# Design review of a minibinder against the HIP1R ENTH domain

A tryptophan marks this site on the ENTH domain of human Huntingtin-interacting protein 1-related protein (HIP1R). It lies on a helical surface that offers both hydrophobic side chains and a polar stretch rich in histidine, lysine and arginine. All structures and outcomes here are computed rather than measured, so every effect on binding is a prediction.

Target sequence: EREQFDKTQAISISKAINTQEAPVKEKHARRIILGTHHEKGAFTFWSYAIGLPLPSSSILSWKFCHVLHKVLRDGHPNVLHDCQRYRSNIREIGDLWGHLHDRYGQLVNVYTKLLLTKISFHLKHPQFP

Starting binder, 73 residues: MIFTSEQLRSMDIIQLGEAGVRLVQALSEASGEEAREIKREIAEVSALLKNLPLDSPLIKQEIDHFADGLVRH

Backbone model:
Amino acid sequence: EREQFDKTQAISISKAINTQEAPVKEKHARRIILGTHHEKGAFTFWSYAIGLPLPSSSILSWKFCHVLHKVLRDGHPNVLHDCQRYRSNIREIGDLWGHLHDRYGQLVNVYTKLLLTKISFHLKHPQFP
Amino acid sequence: MIFTSEQLRSMDIIQLGEAGVRLVQALSEASGEEAREIKREIAEVSALLKNLPLDSPLIKQEIDHFADGLVRH
């Protein structure tokens, strides 16, 4: 049922994308990826991800980039179009961290540039893997 | 060729990341021999990133994932 799906995805997102200085656990990322195949897109992912307080933690922002990257690579093909809607959100968090003297923040800036490049590239050239 | 191997080997983690993004962007506009050369540079950036001596498991995971993302579209 839709309510159970949303709840399960919210739990997986919160466990994958958190402020703890420890690697993202692959089982939580995998559940998010499988969820995109279930709903044929990334609507549920973004409905919870957009509410994350990304500006409050570079670690949180890093894990967001990590999970989003996996969603783009391994998720349902429709996630590309859903992610396109949020390009400004991705750019804003990268720009925020790029203007700070935070070592981890500089890495977030670089990573968001890669993600934006991949989103634009695949929208323009869907024939490339 | 956008970067020489000597240039890439002298870069720190941020410089390598930025170089990687620059190369991926350049690849999107390239064809033929130019594209093949850019792909070789991307592979070198990816290898350099993966071989950095990183002491944080979180940073290591992220950098490895980033580096793989440079090579695979």

The binder uses its second and fourth helices. On helix 2, Ile13, Ile14, Val21, Gln25 and Ser28 follow the target helix from Gln106 to Phe121. On helix 4, Leu58 rests against target Trp62, Gln61 reaches the target loop around Pro23, His65 faces the polar stretch, and Phe66 covers target Val110, Tyr111 and Leu114. Every replacement is in the binder, and each variant is built on, and compared with, the best design so far.

1. When p.Glu18Gln/p.His73Val is modeled, the complex is about as stable as before, and the starting design stays. In the binder's terminal loop, Val73 keeps the histidine's contact with target Phe121 and its hydrogen bond to target His122, which comes from the backbone and so needs no particular side chain. Position 18 on helix 2 only grazes target Val110 either way.

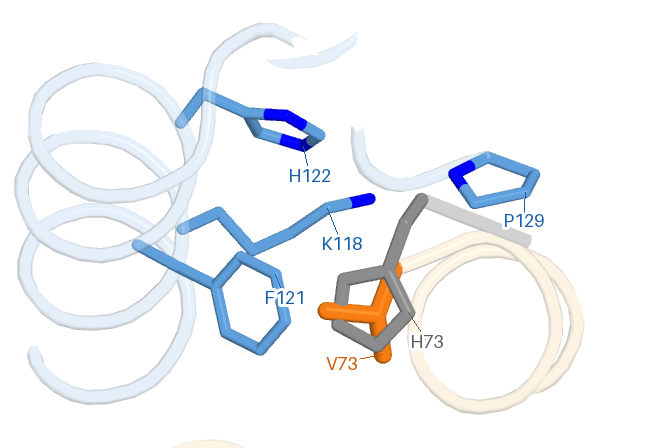
The p.His73Val replacement, with the old side chain in gray, the new one in orange, and target Lys118, Phe121, His122 and Pro129 in blue. In every panel, a dashed line is a polar contact in that particular model; the text goes by what most predictions agree on, which may be fewer bonds.

2. Checked in silico, p.Ser56Ala/p.Gln61Met/p.His73Glu looks like a large downgrade. Binder Gln61 hydrogen-bonds to target Glu26 and the backbone of target Val24, whereas methionine, lacking the amide, retains only contact with target Pro23. Binder residue 73 moves from target Phe121 to Pro129, and loop position 56 stays peripheral. The lost amide is a plausible cause, though it is not tested alone.

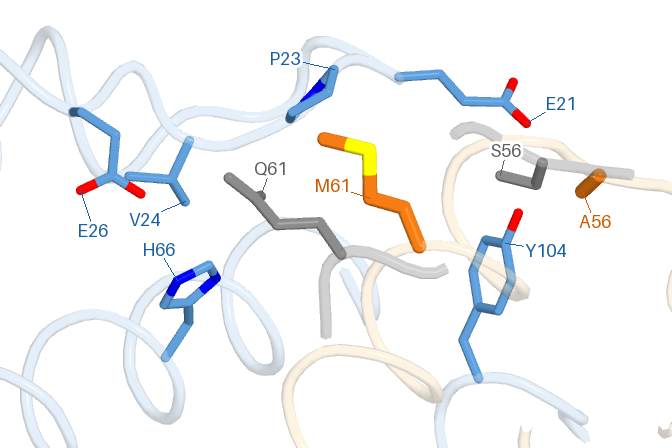
The p.Ser56Ala/p.Gln61Met replacements with target Glu21, Pro23, Val24, Glu26, His66 and Tyr104.

3. The p.Ile14Tyr/p.His65Ser/p.His73Asn variant compromises predicted affinity. Binder Ser65 hydrogen-bonds to target His69 and Tyr111 but gives up the histidine's packing along the polar stretch. Binder Tyr14 trades target Leu107 for Val110, and binder Asn73 loses target Phe121. Poorer packing at several places may add up to the decline.

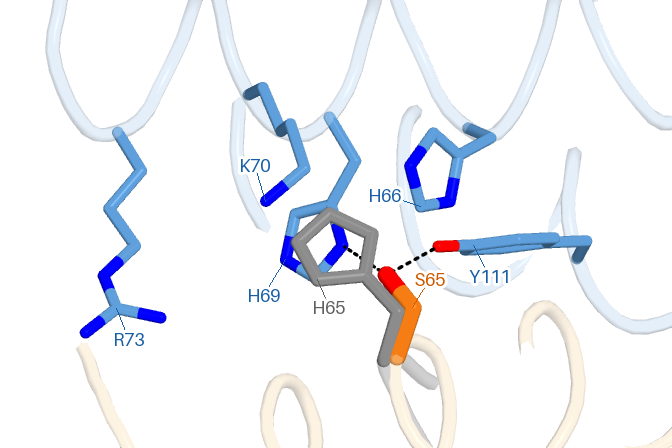
The p.His65Ser replacement with target His66, His69, Lys70 and Tyr111.

4. With p.Glu62Leu/p.His65Gln/p.Asp68Gln, all on helix 4, modeled binding gets far better. Binder Gln65 still lies against target His66, His69 and Lys70, and now hydrogen-bonds to each of them and to target Tyr111. A flexible amide that both donates and accepts hydrogen bonds seems well suited here. Binder Leu62 meets target Trp62 and His66 as glutamate does, but without a charge, while binder Gln68 hardly reaches target Arg73. The gain belongs to the three replacements together, and this becomes the best design so far.

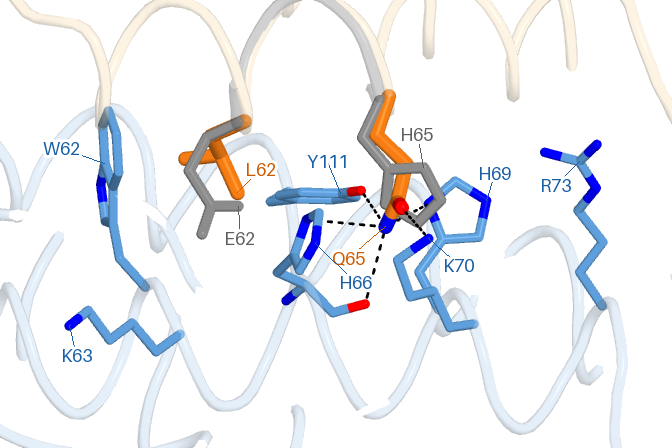
The p.Glu62Leu/p.His65Gln replacements with target Trp62, His66, His69, Lys70 and Tyr111.

5. Following p.Leu62Glu/p.His73Trp, the binder is predicted to bind about as strongly as before, and neither replacement is kept. Binder Glu62 retains leucine's partners and adds a hydrogen bond to target Trp62. Binder Trp73 spreads over target Leu72, Arg73, Lys118, Ile119 and His122, where histidine offers only a backbone hydrogen bond to the last of these. Either the added surface is worth little or the replacements offset each other.

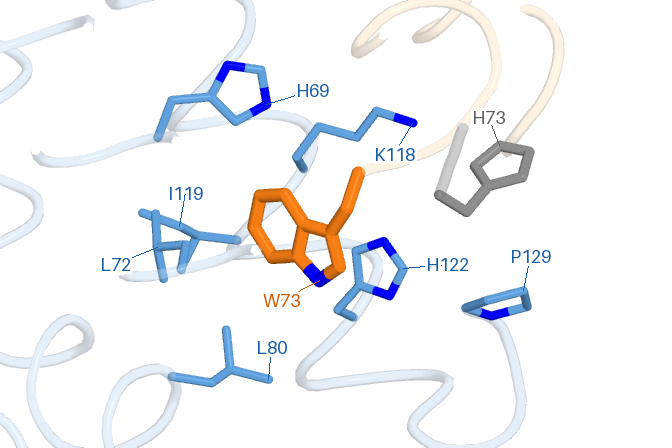
The p.His73Trp replacement with target Leu72, Lys118, Ile119 and His122.

6. Once p.Leu52Ala/p.Gln65Phe is introduced, predicted binding is neither tighter nor weaker, so the variant is set aside. Binder Phe65 loses the glutamine's hydrogen bonds but lies along target His66, His69, Lys70 and Arg73, suggesting that packing can stand in for them. Binder loop position 52 has no lasting contact with the target in either form.

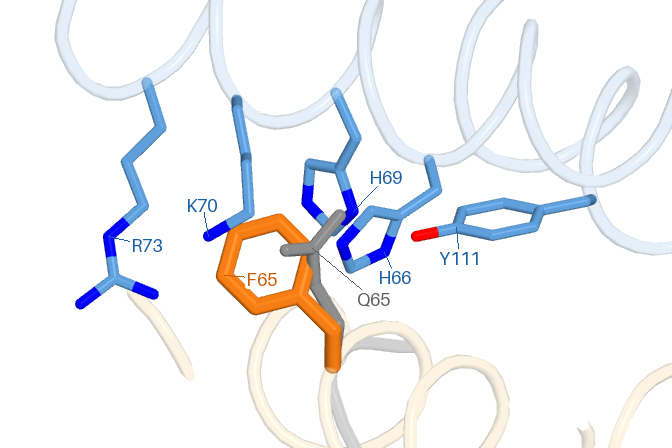
The p.Gln65Phe replacement with target His66, His69, Lys70 and Arg73.

7. When p.Glu18His/p.Gln65Thr is modeled, the stability of the complex is essentially unaffected, and variant 4 remains the best design so far. The shorter binder Thr65 keeps a hydrogen bond to target His66 and contact with His69, but loses target Lys70 and Tyr111. Compensation may come from binder His18 settling against target Val110 and Lys113, or from a new salt bridge between binder Arg72 and target Asp74.

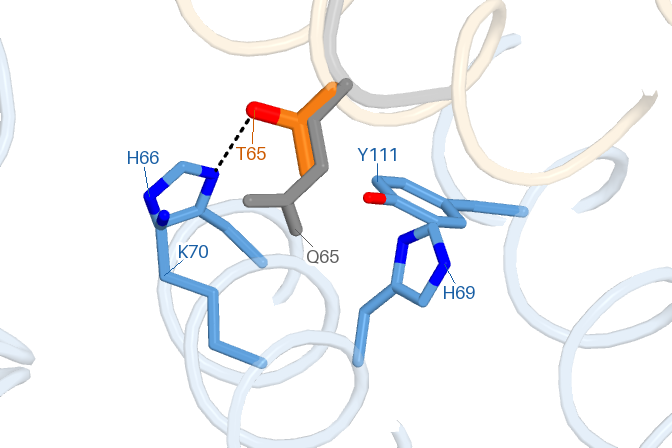
The p.Gln65Thr replacement with target His66, His69, Lys70 and Tyr111.

8. In silico, p.Leu62Thr/p.Gln68Asp looks like a slight upgrade. Binder Thr62 keeps target Trp62 and His66, adds contact with Tyr111, and hydrogen-bonds to His66, which a leucine side chain cannot do. Binder position 68 returns to aspartate and makes no stable contact. Elsewhere, binder Glu18 gains a salt bridge to target Lys113, so the benefit may not be purely local. Both replacements are carried forward.

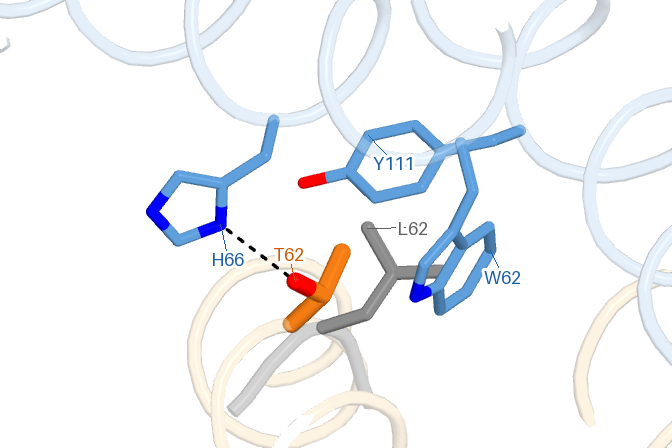
The p.Leu62Thr replacement with target Trp62, His66 and Tyr111.

9. The p.Gly17Tyr/p.Ile59Val/p.Thr62Glu variant lowers computed affinity. On helix 2, binder Tyr17 covers target Leu107 and Val110, while binder Ile13 and the shortened Val59 both lose that leucine. Binder Glu62 preserves the hydrogen bond to target His66 but no longer meets Tyr111. The tyrosine may displace established packing, although its effect cannot be separated from the others.

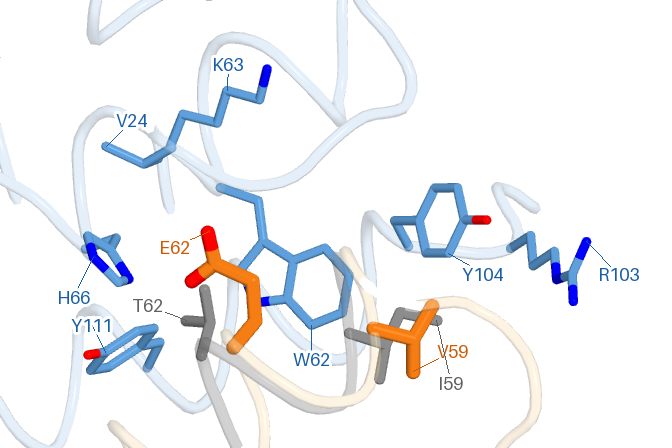
The p.Ile59Val/p.Thr62Glu replacements with target Trp62, His66, Tyr104 and Tyr111.

10. As for p.Ile59Val/p.Arg72Glu, predicted binding stays about where it was, and neither is adopted. In the terminal loop, binder Glu72 turns a like-charge encounter with target Arg73 into a salt bridge. That should help, but binder Val59 again loses target Leu107, and binder Glu18 loses its salt bridge to target Lys113, so the effects may cancel.

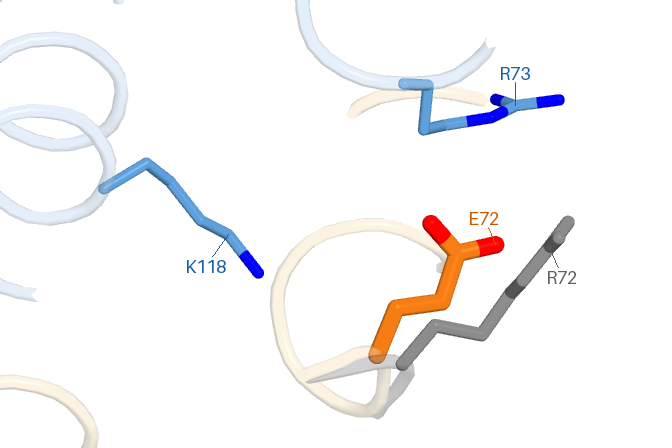
The p.Arg72Glu replacement with target Arg73 and Lys118.

11. Following p.Gln25Asn/p.Phe66Ile, the binder is expected to bind slightly more weakly. Binder Asn25, one methylene shorter than glutamine, loses the hydrogen bond to target Thr117. Binder Ile66 keeps target Tyr111 and Leu114 but, unlike the aromatic ring, misses Val110. Both positions appear to benefit from reach, though either could account for the small loss.

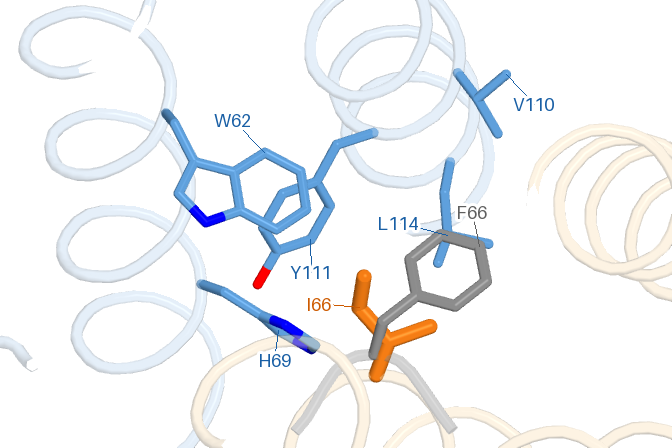
The p.Phe66Ile replacement with target Val110, Tyr111 and Leu114.

12. Once p.Thr62Phe/p.Gly69Asp is introduced, the design becomes a far weaker binder in the model. Binder Phe62 contacts target Trp62, Cys65 and Tyr111 but leaves His66. Binder Gly69, on helix 4, makes only a backbone hydrogen bond to target Lys118, and aspartate adds a salt bridge to that lysine and a hydrogen bond to target His69. These attractive contacts do not explain the loss. Crowding, or the cost of stripping water from a carboxylate, might.

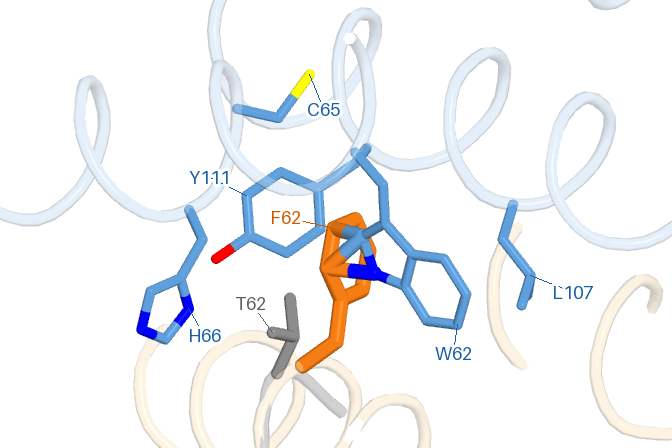
The p.Thr62Phe replacement with target Trp62, Cys65, His66 and Tyr111.

13. The p.Glu18Lys/p.Gln65Glu/p.His73Ile variant leaves predicted affinity about level, so variant 8 is still the best design so far. Binder Glu65 exchanges hydrogen bonds to target His66 and Tyr111 for salt bridges to target Lys70 and Arg73. Binder Lys18 forfeits the salt bridge to target Lys113, while binder Ile73 gains packing against target Lys118, Phe121 and His122. Gains and losses may balance.

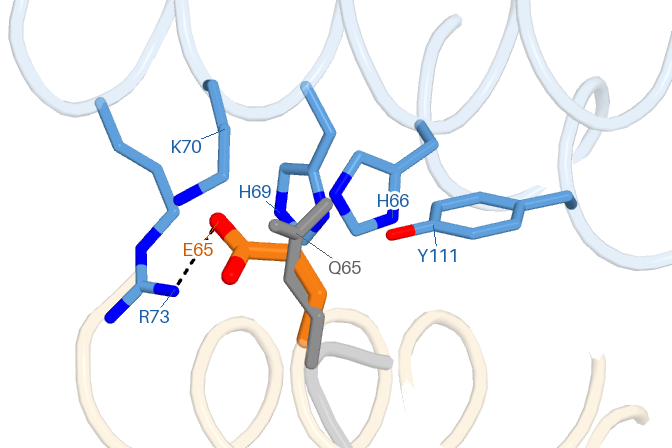
The p.Gln65Glu replacement with target His66, Lys70, Arg73 and Tyr111.

14. With p.Val21Gln/p.Gly69Glu, computed binding gets far worse. Binder Gln21 keeps valine's contacts with target Lys113 and Leu114 and hydrogen-bonds to target Thr117, while binder Gln25 loses its own bond to that threonine. Binder Glu69 lodges against target His69, Leu114 and Lys118, forming salt bridges to target Arg73 and Lys118. Again an acid in place of this glycine accompanies a large loss despite added contacts. The helix may need a close approach here, although neither variant isolates the position.

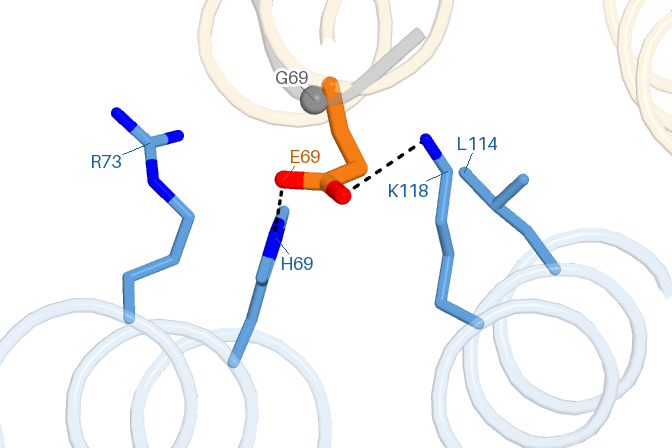
The p.Gly69Glu replacement with target His69, Arg73, Leu114 and Lys118.

15. Following p.Thr62Trp/p.His73Trp, the binder is predicted to hold the target more weakly. Binder Trp62 reaches target Leu107 but loses target His66, and binder Ile59 loses its contact with that leucine. Binder Trp73 again covers a broad patch, including target Leu72, Ile119 and His122. Since the same terminal tryptophan appears in the neutral variant 5, bulk at binder position 62 is the likelier cause.

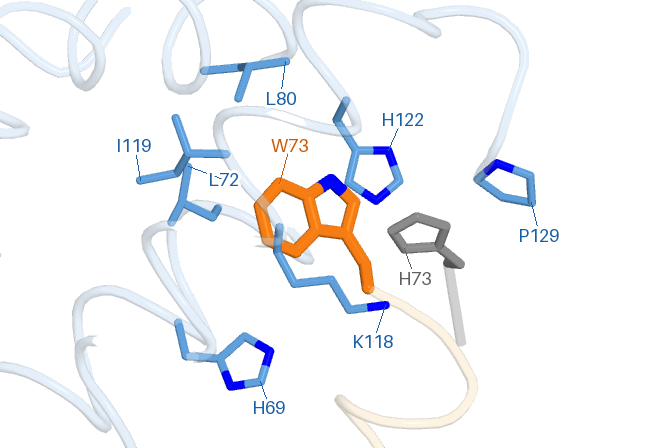
The p.His73Trp replacement, with the old binder laid onto the new pose, beside target Leu72, Leu80, Ile119, His122 and Pro129.

16. When p.Thr62Gly/p.Phe66Tyr is modeled, the complex is slightly stabilized, and both replacements are carried forward. Binder Gly62 only brushes target Trp62, His66 and Tyr111, giving up threonine's hydrogen bond. Binder Tyr66 keeps the ring's contacts with target Val110, Tyr111 and Leu114, and binder Gln65 regains a hydrogen bond to target Lys70. The contacts do not clearly explain the gain, though removing one side chain may make room for the nearby tyrosine.

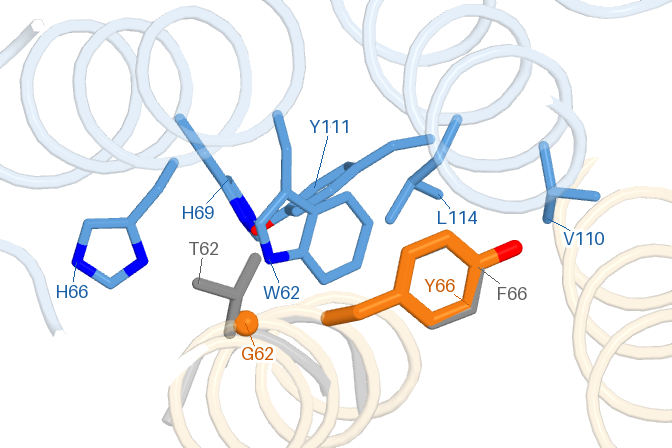
The p.Thr62Gly/p.Phe66Tyr replacements with target Trp62, His66, Val110, Tyr111 and Leu114.

17. Checked in silico, p.Ile14Ser/p.Gln65Trp looks like a wash and is not retained. Binder Trp65 swaps glutamine's hydrogen bonds for packing that extends to target Arg73, much as phenylalanine does. Binder Ser14 gives up isoleucine's close contact with target Gln106, Leu107 and Val110. That packing is either dispensable or offset, perhaps by binder His73 returning to target Phe121 and His122.

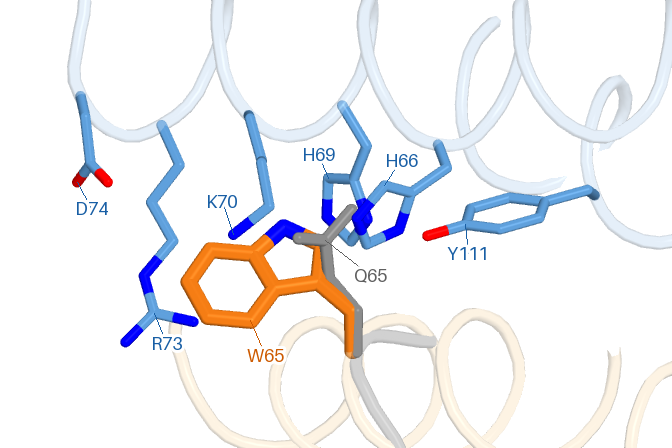
The p.Gln65Trp replacement with target His66, His69, Lys70 and Arg73.

18. The p.Gly17Tyr/p.Asp68Trp variant reduces predicted affinity. Binder Trp68 rests on target Arg73, which aspartate scarcely reaches. Binder Tyr17 contacts target Val110 and Leu107 and hydrogen-bonds to the leucine's backbone, but binder Ile13 and Ile14 both lose that leucine. The resemblance to variant 9 suggests that a large ring here disturbs how helix 2 sits.

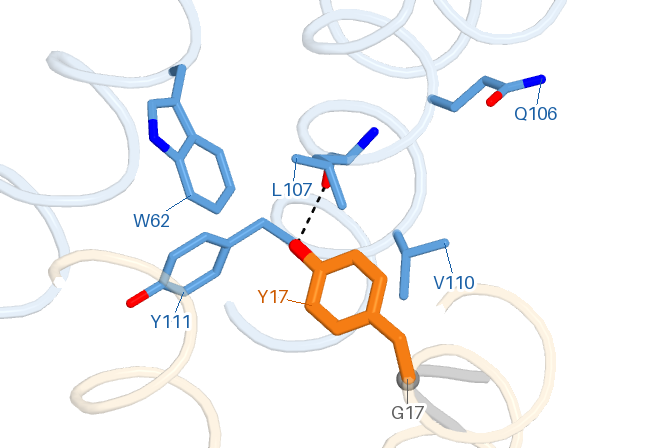
The p.Gly17Tyr replacement with target Gln106, Leu107 and Val110.

The best design overall is variant 16. It differs from the start by p.Glu62Gly/p.His65Gln/p.Phe66Tyr and is predicted to bind far better, with a confidently modeled interface.

Final binder: MIFTSEQLRSMDIIQLGEAGVRLVQALSEASGEEAREIKREIAEVSALLKNLPLDSPLIKQGIDQYADGLVRH

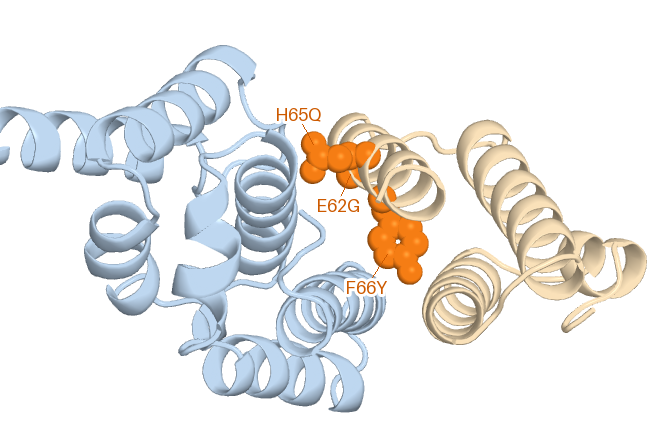
The whole final complex, with the target in pale blue, the binder in pale orange and the side chains that differ from the start as orange spheres.

The predictions favor a binder that covers the target's hydrophobic surface: Leu58 and Ile63 against target Trp62, Ile13 and Ile59 against target Leu107, Val21 and Leu70 against target Leu114, and an aromatic ring at position 66 across target Val110, Tyr111 and Leu114. They also favor keeping binder Gln61 for its hydrogen bonds to target Val24 and Glu26 and, more tentatively, binder Gln25 for target Thr117. Glutamine at binder position 65 accompanies the largest gain, although variants with phenylalanine, threonine, glutamate or tryptophan there hold level. Binder position 62 does best when small, as threonine or as glycine paired with Tyr66, while positions 18 and 73 appear tolerant.

The predictions disfavor variants with an acid at binder position 69, a large ring at 17 or 62, or methionine at 61. Each of these is seen only alongside other replacements, so the attributions remain inferences. On this target, extra contacts and salt bridges do not reliably improve predicted binding, and leaving both binder helices room to sit close appears to matter more.